# Shaping a nanobody against UPF0235 protein E3J66_05750

The methionine that begins UPF0235 protein E3J66_05750 lies within the site considered here, among hydrophobic strand residues, a helical phenylalanine and the charged end of the chain.

Target sequence: MKIEVKVKPNSKTEEVSQEGDSLMVKVKQPPKEGRANQAVIRLLAQHFGVPQSQVTILSGLRNKNKIIEVLER

Starting nanobody (VHH): QLQLVESGGGLVQAGGSMRLSCAASRNVIIFLMGWHRQAPGKQRELVAKILVGSAEYADSVKGRFTISRDNTKNTVYLQMNSLKVEDTAVYYCAAWDFPTREEYWGQGTQVTVSS

Here is the predicted structure of the unmutated complex.
Amino acid sequence: MKIEVKVKPNSKTEEVSQEGDSLMVKVKQPPKEGRANQAVIRLLAQHFGVPQSQVTILSGLRNKNKIIEVLER
Amino acid sequence: QLQLVESGGGLVQAGGSMRLSCAASRNVIIFLMGWHRQAPGKQRELVAKILVGSAEYADSVKGRFTISRDNTKNTVYLQMNSLKVEDTAVYYCAAWDFPTREEYWGQGTQVTVSS
Repeated sequence: MKIEVKVKPNSKTEEVSQEGDSLMVKVKQPPKEGRANQAVIRLLAQHFGVPQSQVTILSGLRNKNKIIEVLER
Repeated sequence: QLQLVESGGGLVQAGGSMRLSCAASRNVIIFLMGWHRQAPGKQRELVAKILVGSAEYADSVKGRFTISRDNTKNTVYLQMNSLKVEDTAVYYCAAWDFPTREEYWGQGTQVTVSS
């Protein structure tokens, strides 16, 4: 299932919350060298209670608006 | 652990509209929520599913049905427009739990579309 995610890098806190029709994901990491992207995957995996391998960034690798796939199986 | 109760079904004339509701016993934001239906003599089929605010639909209902949610009421809706006789079925609310891979089901609500 694909969802929309908005990322706030360089946050003082880590947070996953719903914002309208998408999730807001606050990460402490800067938006470079994939660090923010890996933190997004980790936080979303924790949020849904799944292994990180079931969470994939499909688009928006280099921007704050991402399409994320959460595998059902 | 999660209870789902459907309501809003009944008899409706072809071309009409109806809204189904699914009340959940707790917050369902982390669940993949869906509506399924089973017509007499047919297998149960997925109608629509929603995760967070993103929805997917069966081809047979695209443009006519809309799944939505109200997080403040722990409720998922199915708005059904331009109803057809072939939409006649028992409609079930379902929740998929990602970590346990368990499915939770409501008891169903009958929708009957008359010509």

All structures and outcomes here are computed, not measured. Numbering is sequential along each chain and follows no antibody scheme.

Initially, the binder's CDR1 loop meets target M1, Q18, H47 and E72, CDR2 covers the area around M1, I3 and L23, and CDR3 reaches F48 to V50 and V70 to R73. Each step modifies the current lead, the best design so far, and is compared with it.

## Step 1: L51D

What happens when L51D puts an aspartate in CDR2?

Result: Predicted affinity is much lower. Binder L51 rests against target M1, I3, F48 and V70, whereas the variant cannot be placed reliably. Burying a charge among these hydrophobic residues is probably costly.

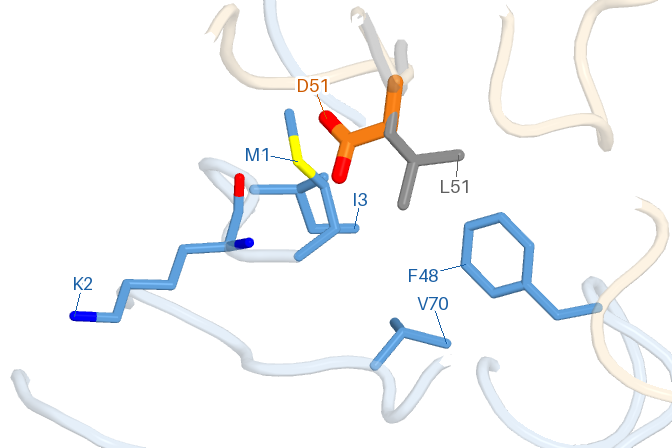
L51D laid onto the earlier pose, with the old side chain gray, the new one orange and target M1, I3, F48 and V70 blue. Here and below, any dashes link polar atoms that lie close in one sampled model; the description keeps to bonds found in a majority of the models.

## Step 2: G53P and S54R

How does CDR2 respond to G53P together with S54R?

Result: The pair is predicted to impair binding severely. Binder G53 grazes target D21 and binder S54 hydrogen-bonds to the target's K2 backbone; afterwards, no dependable arrangement emerges. Proline's rigidity or arginine's bulk could be responsible.

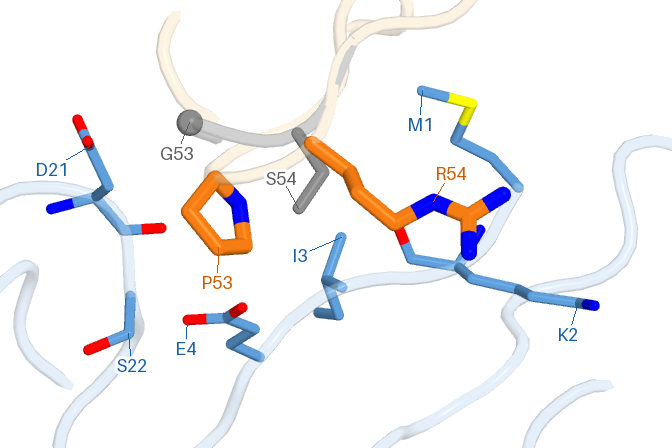
G53P and S54R overlaid on the earlier pose, near target K2, I3, E4 and D21.

## Step 3: W96H

What does W96H, a smaller ring in CDR3, do?

Result: Predicted affinity is lower. Tryptophan lies against target E72 and hydrogen-bonds to its backbone, while histidine keeps no consistent contact. The more polar, compact ring may cover this spot poorly.

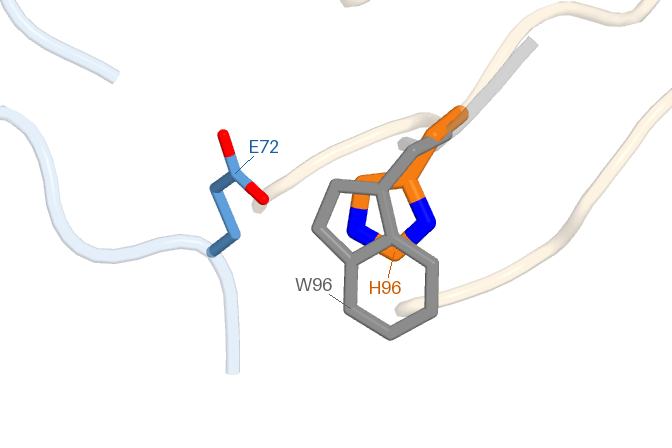
W96H beside target E72.

## Step 4: V52I and W96F

What comes of pairing V52I in CDR2 with W96F in CDR3?

Result: Predicted affinity is higher, and both changes enter the current lead. Isoleucine keeps valine's contacts with target I3, S22 and L23 and adds Q18. Phenylalanine still meets target E72 but cannot hydrogen-bond to its backbone, which binder R101 now does. Fuller packing may help, though neither change can be credited alone.

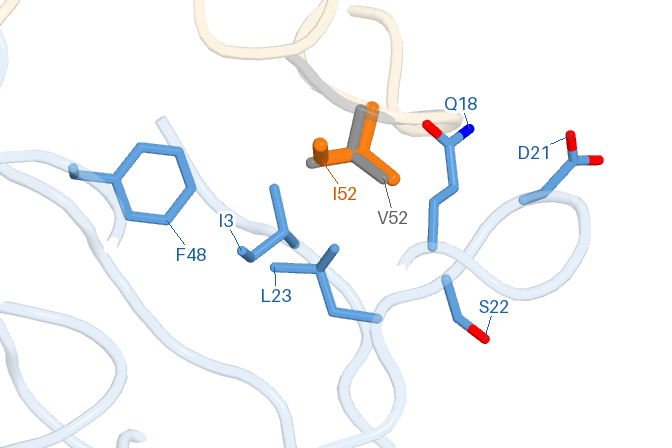
V52I among target I3, Q18, S22 and L23.

## Step 5: G53A

Does adding a methyl group to CDR2 through G53A matter?

Result: The change is predicted to impair binding. Alanine presses on target D21, which glycine only brushes. Binder E103 gains a salt bridge with target R73, but binder I52 loses target Q18, suggesting that the loop shifts.

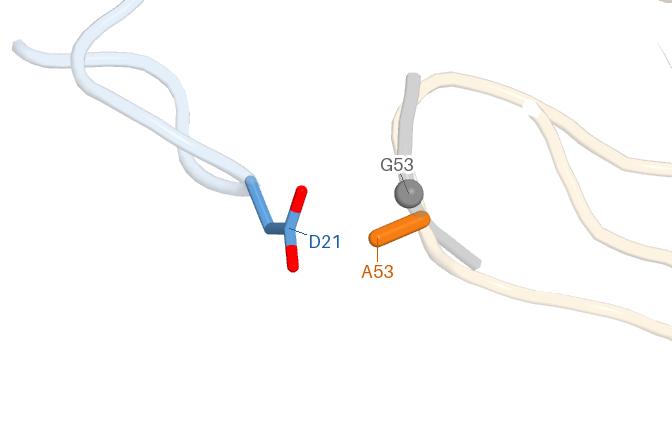
G53A next to target D21.

## Step 6: I30N

How does I30N, a polar replacement in CDR1, fare?

Result: It is predicted to improve binding and is carried forward. Isoleucine simply leans on target H47, whereas asparagine also hydrogen-bonds to it and reaches F48. Binder L51 picks up target V70, while binder F98 loses target F48. An amide plausibly suits the polar histidine ring better than a hydrocarbon does.

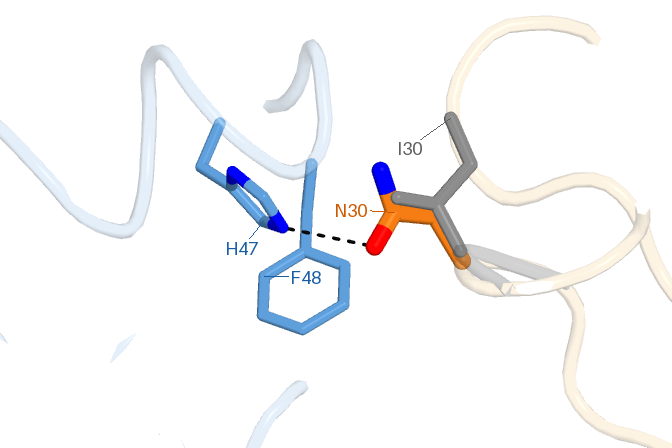
I30N with target H47 and F48.

## Step 7: E56D and R101Q

What if E56D in CDR2 accompanies R101Q in CDR3?

Result: Predicted affinity is lower. Aspartate retains the contact with target M1. Glutamine keeps arginine's contacts with target E72 and R73 but loses hydrogen bonds to Q54 and the L71 backbone. Binder L51 also leaves target V70, and binder S54 loses its bond to the target's E4 backbone. Shorter reach may matter, but the changes are not tested separately.

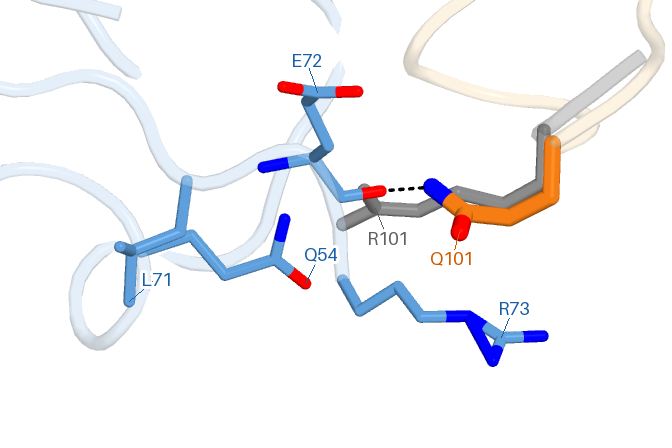
R101Q with target Q54, L71, E72 and R73.

## Step 8: G53H

What follows when G53H gives CDR2 an imidazole ring?

Result: Predicted affinity is far lower. Histidine turns glycine's faint touch on target D21 into packing, but binder I52 loses target Q18 and S22, and the binder's framework residue N71 loses its hydrogen bond to Q18. The ring seems to fit at its neighbours' expense.

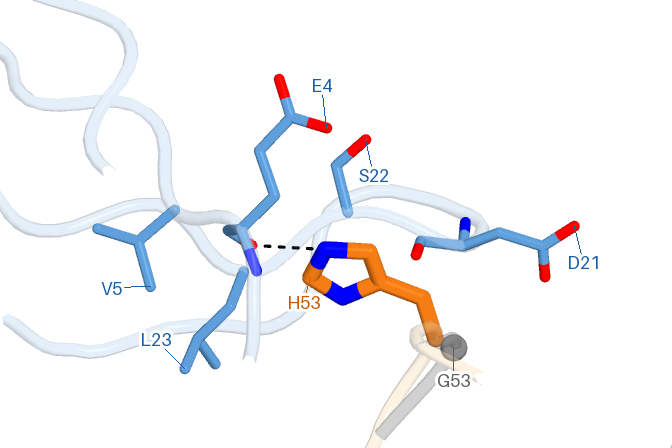
G53H near target D21, S22 and L23.

## Step 9: I52N

What is the effect of I52N, an amide in CDR2?

Result: It is predicted to impair binding greatly. Binder I52 nestles among target Q18, S22, L23 and F48 in the current lead, and the variant finds no convincing position. Asparagine is probably too polar for L23 and F48.

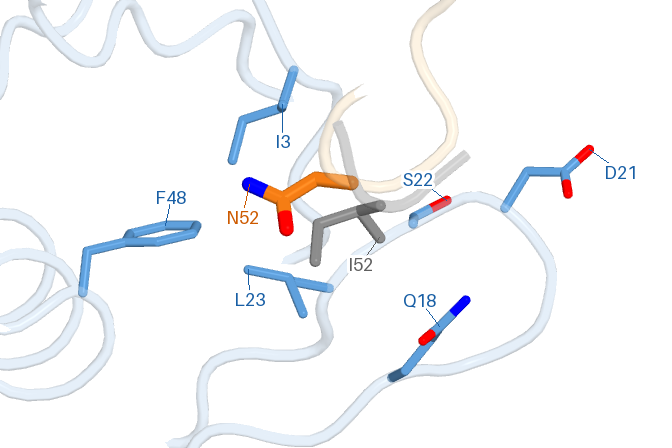
I52N superimposed on the earlier pose, with target Q18, S22, L23 and F48.

## Step 10: A55P and F96S

How do A55P in CDR2 and F96S in CDR3 perform together?

Result: Predicted affinity is much lower. Beforehand, binder A55 skims target M1 and binder F96 lies against target E72 and R73; afterwards, the complex cannot be modelled with confidence. Proline may distort the backbone, and serine removes an aromatic surface, so either could contribute.

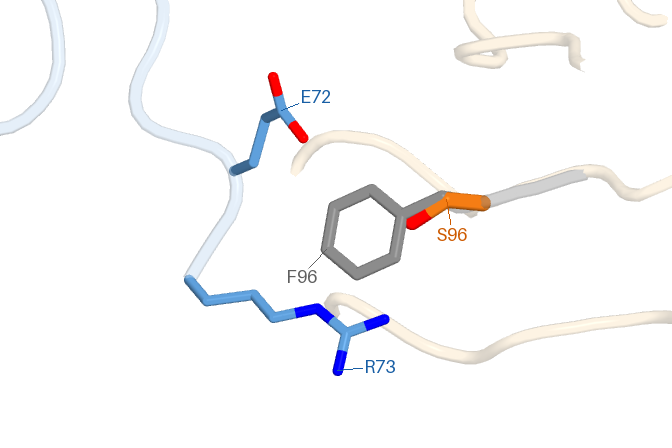
F96S laid onto the earlier pose beside target E72 and R73.

## Step 11: L32I and L51F

What happens with L32I in CDR1 plus L51F in CDR2?

Result: Together they are predicted to impair binding sharply. Binder L32 contacts target M1 and E72, and binder L51 contacts target M1, I3, F48 and V70, but the variant has no trustworthy placement. Both replacements are hydrophobic, which points to a shape mismatch at one or both positions.

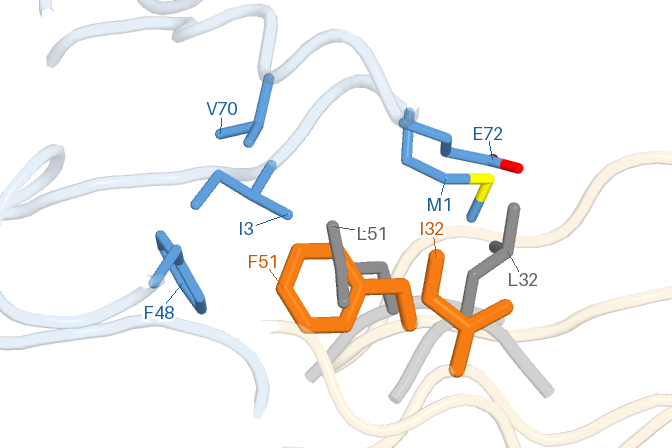
L32I and L51F with target M1, I3, F48, V70 and E72.

## Step 12: G53Y

Where does G53Y, a tyrosine in CDR2, leave the design?

Result: Its predicted affinity is lower. Tyrosine meets target D21 more fully than glycine, while binder I52 loses target Q18 and S22, and binder N71 loses its bond to Q18. These contacts do not explain why the penalty is milder than histidine's.

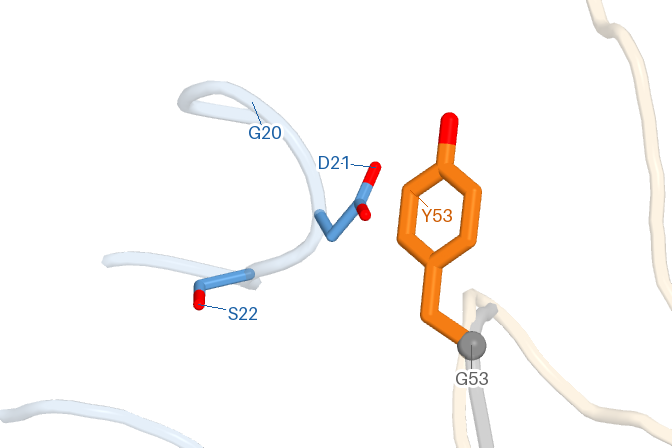
G53Y alongside target G20, D21 and S22.

## Step 13: I52L

Does moving a side-chain branch in CDR2, through I52L, make a difference?

Result: Predicted affinity is lower. Of isoleucine's target partners Q18, S22, L23 and F48, leucine retains only L23. Binder E56 gains a hydrogen bond to the target's K2 backbone, but binder L51, N71 and R101 lose contacts with target V70, Q18 and L71, respectively. Branching near the backbone appears to fit better here.

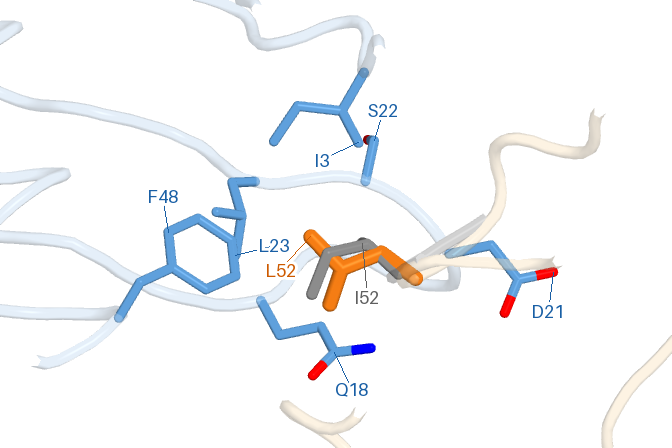
I52L among target Q18, S22, L23 and F48.

## Step 14: E103R

What does the charge reversal E103R do in CDR3?

Result: Predicted affinity is higher, and the change joins the current lead. Glutamate forms a salt bridge with target R73, whereas arginine only grazes target E72, so direct contacts do not explain the gain. Removing a negative charge near E72 is one possible reason.

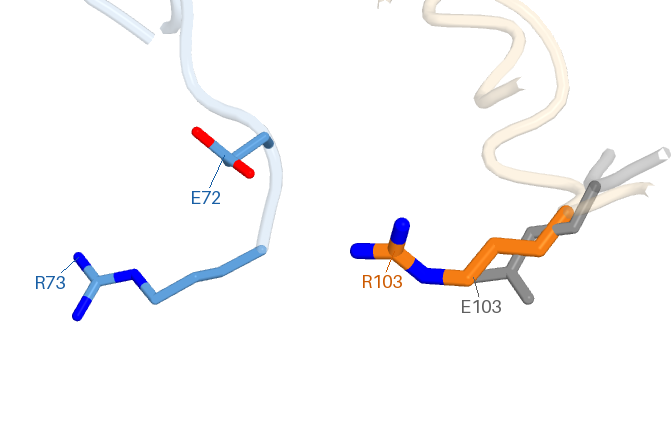
E103R near target E72 and R73.

## Step 15: R103H

How does R103H compare at the same CDR3 position?

Result: Predicted affinity is essentially unchanged, and the current lead keeps arginine. The light touch on target E72 disappears, while binder R101 gains packing there. Since histidine makes no lasting contact, the absence of glutamate may matter more than the presence of arginine.

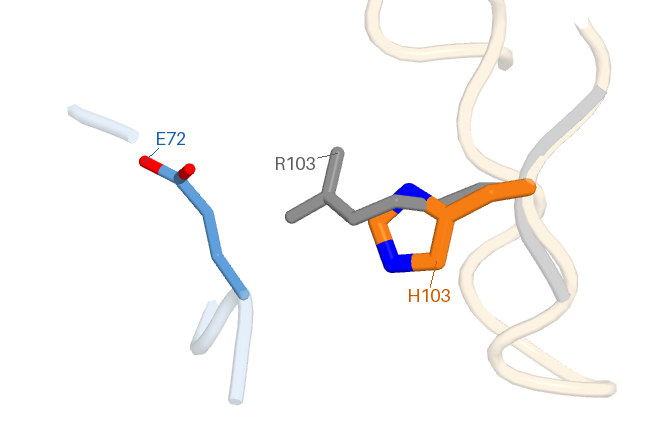
R103H with target E72.

## Step 16: G53V and R101L

What results from combining G53V in CDR2 with R101L in CDR3?

Result: The combination is predicted to impair binding heavily. Valine sits against target D21, where glycine only skims Q18 and D21. Leucine still meets target R73 but lacks arginine's hydrogen bonds to Q54 and the R73 backbone, and binder N30 loses target F48. Crowding and lost polar bonds may both contribute.

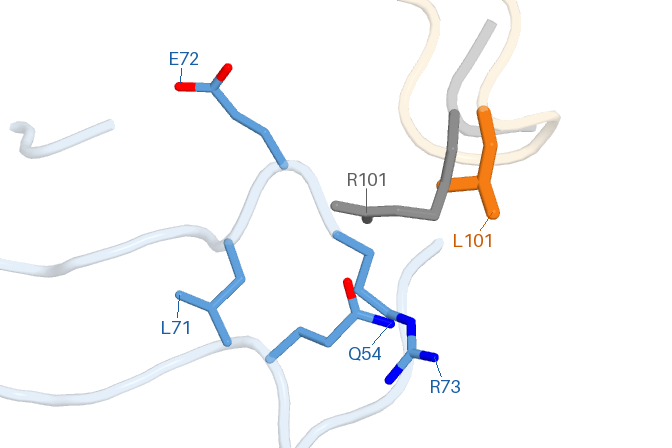
R101L beside target Q54, L71, E72 and R73.

## Step 17: L51V

What happens when L51V shortens a CDR2 side chain?

Result: Predicted affinity is far lower. Valine keeps target M1, I3 and F48 but misses V70. Binder S54 leaves target I3 and moves its backbone partner from E4 to K2, binder N30 loses target F48, and binder R103 approaches the like charge of target R73. Underfilling this patch may unsettle the wider interface.

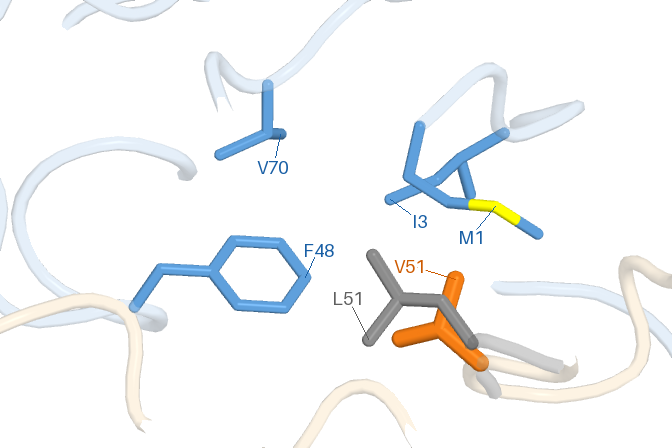
L51V with target M1, I3, F48 and V70.

## Step 18: F96G

How does CDR3 respond when F96G removes a side chain?

Result: The change is predicted to impair binding strongly. Phenylalanine's packing against target E72 vanishes, and binder F98 loses target L71. Binder I29 and I52 gain target Q18 and I3, respectively, and binder S54 switches from the target's E4 backbone to K2, without compensating. The ring probably helps seat CDR3 against the target's tail.

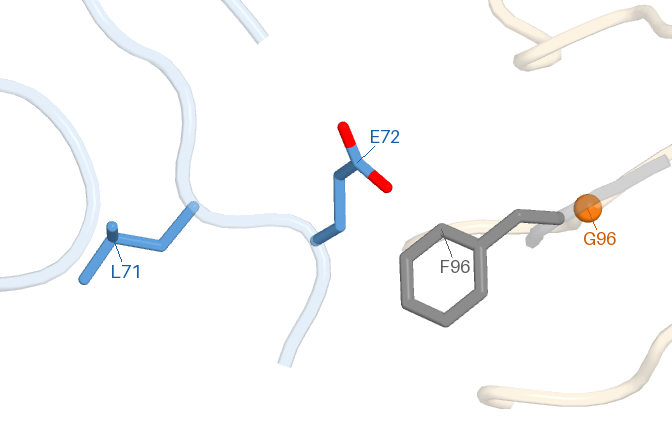
F96G near target L71 and E72.

## The resulting design

The best design comes from step 14 and carries I30N, V52I, W96F and E103R. Its predicted affinity is much higher than the starting nanobody's, and its interface is modelled with confidence.

Final sequence: QLQLVESGGGLVQAGGSMRLSCAASRNVINFLMGWHRQAPGKQRELVAKILIGSAEYADSVKGRFTISRDNTKNTVYLQMNSLKVEDTAVYYCAAFDFPTRERYWGQGTQVTVSS

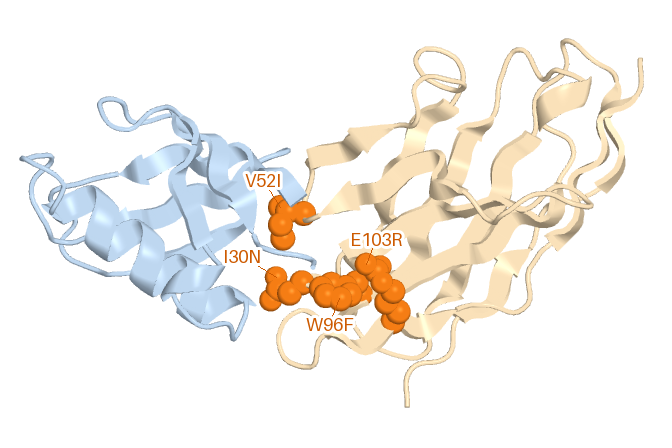
The whole final complex, with the target pale blue, the binder pale orange and side chains that differ from the start as orange spheres.

## What does this target want from a binder?

The predictions favor closely fitted hydrophobic side chains in CDR2: leucine at binder position 51 against target M1, I3, F48 and V70, and isoleucine at 52 against target Q18, S22, L23 and F48. Glycine is preferred at 53, where every replacement tried alone lowers predicted affinity.

Around this core, they favor asparagine at binder position 30 to hydrogen-bond with target H47, and a hydrophobic aromatic ring at 96 against target E72. Arginine at 101 offers bonds to target Q54 and the tail's backbone, although the evidence for it comes only from paired changes. At 103, arginine or histidine is preferred to glutamate.

The predictions argue against polar or reshaped replacements for binder L51 and I52, a side chain at 53, and a small or polar residue at 96. An extra contact with target D21 or a salt bridge to target R73 does not by itself promise higher predicted affinity.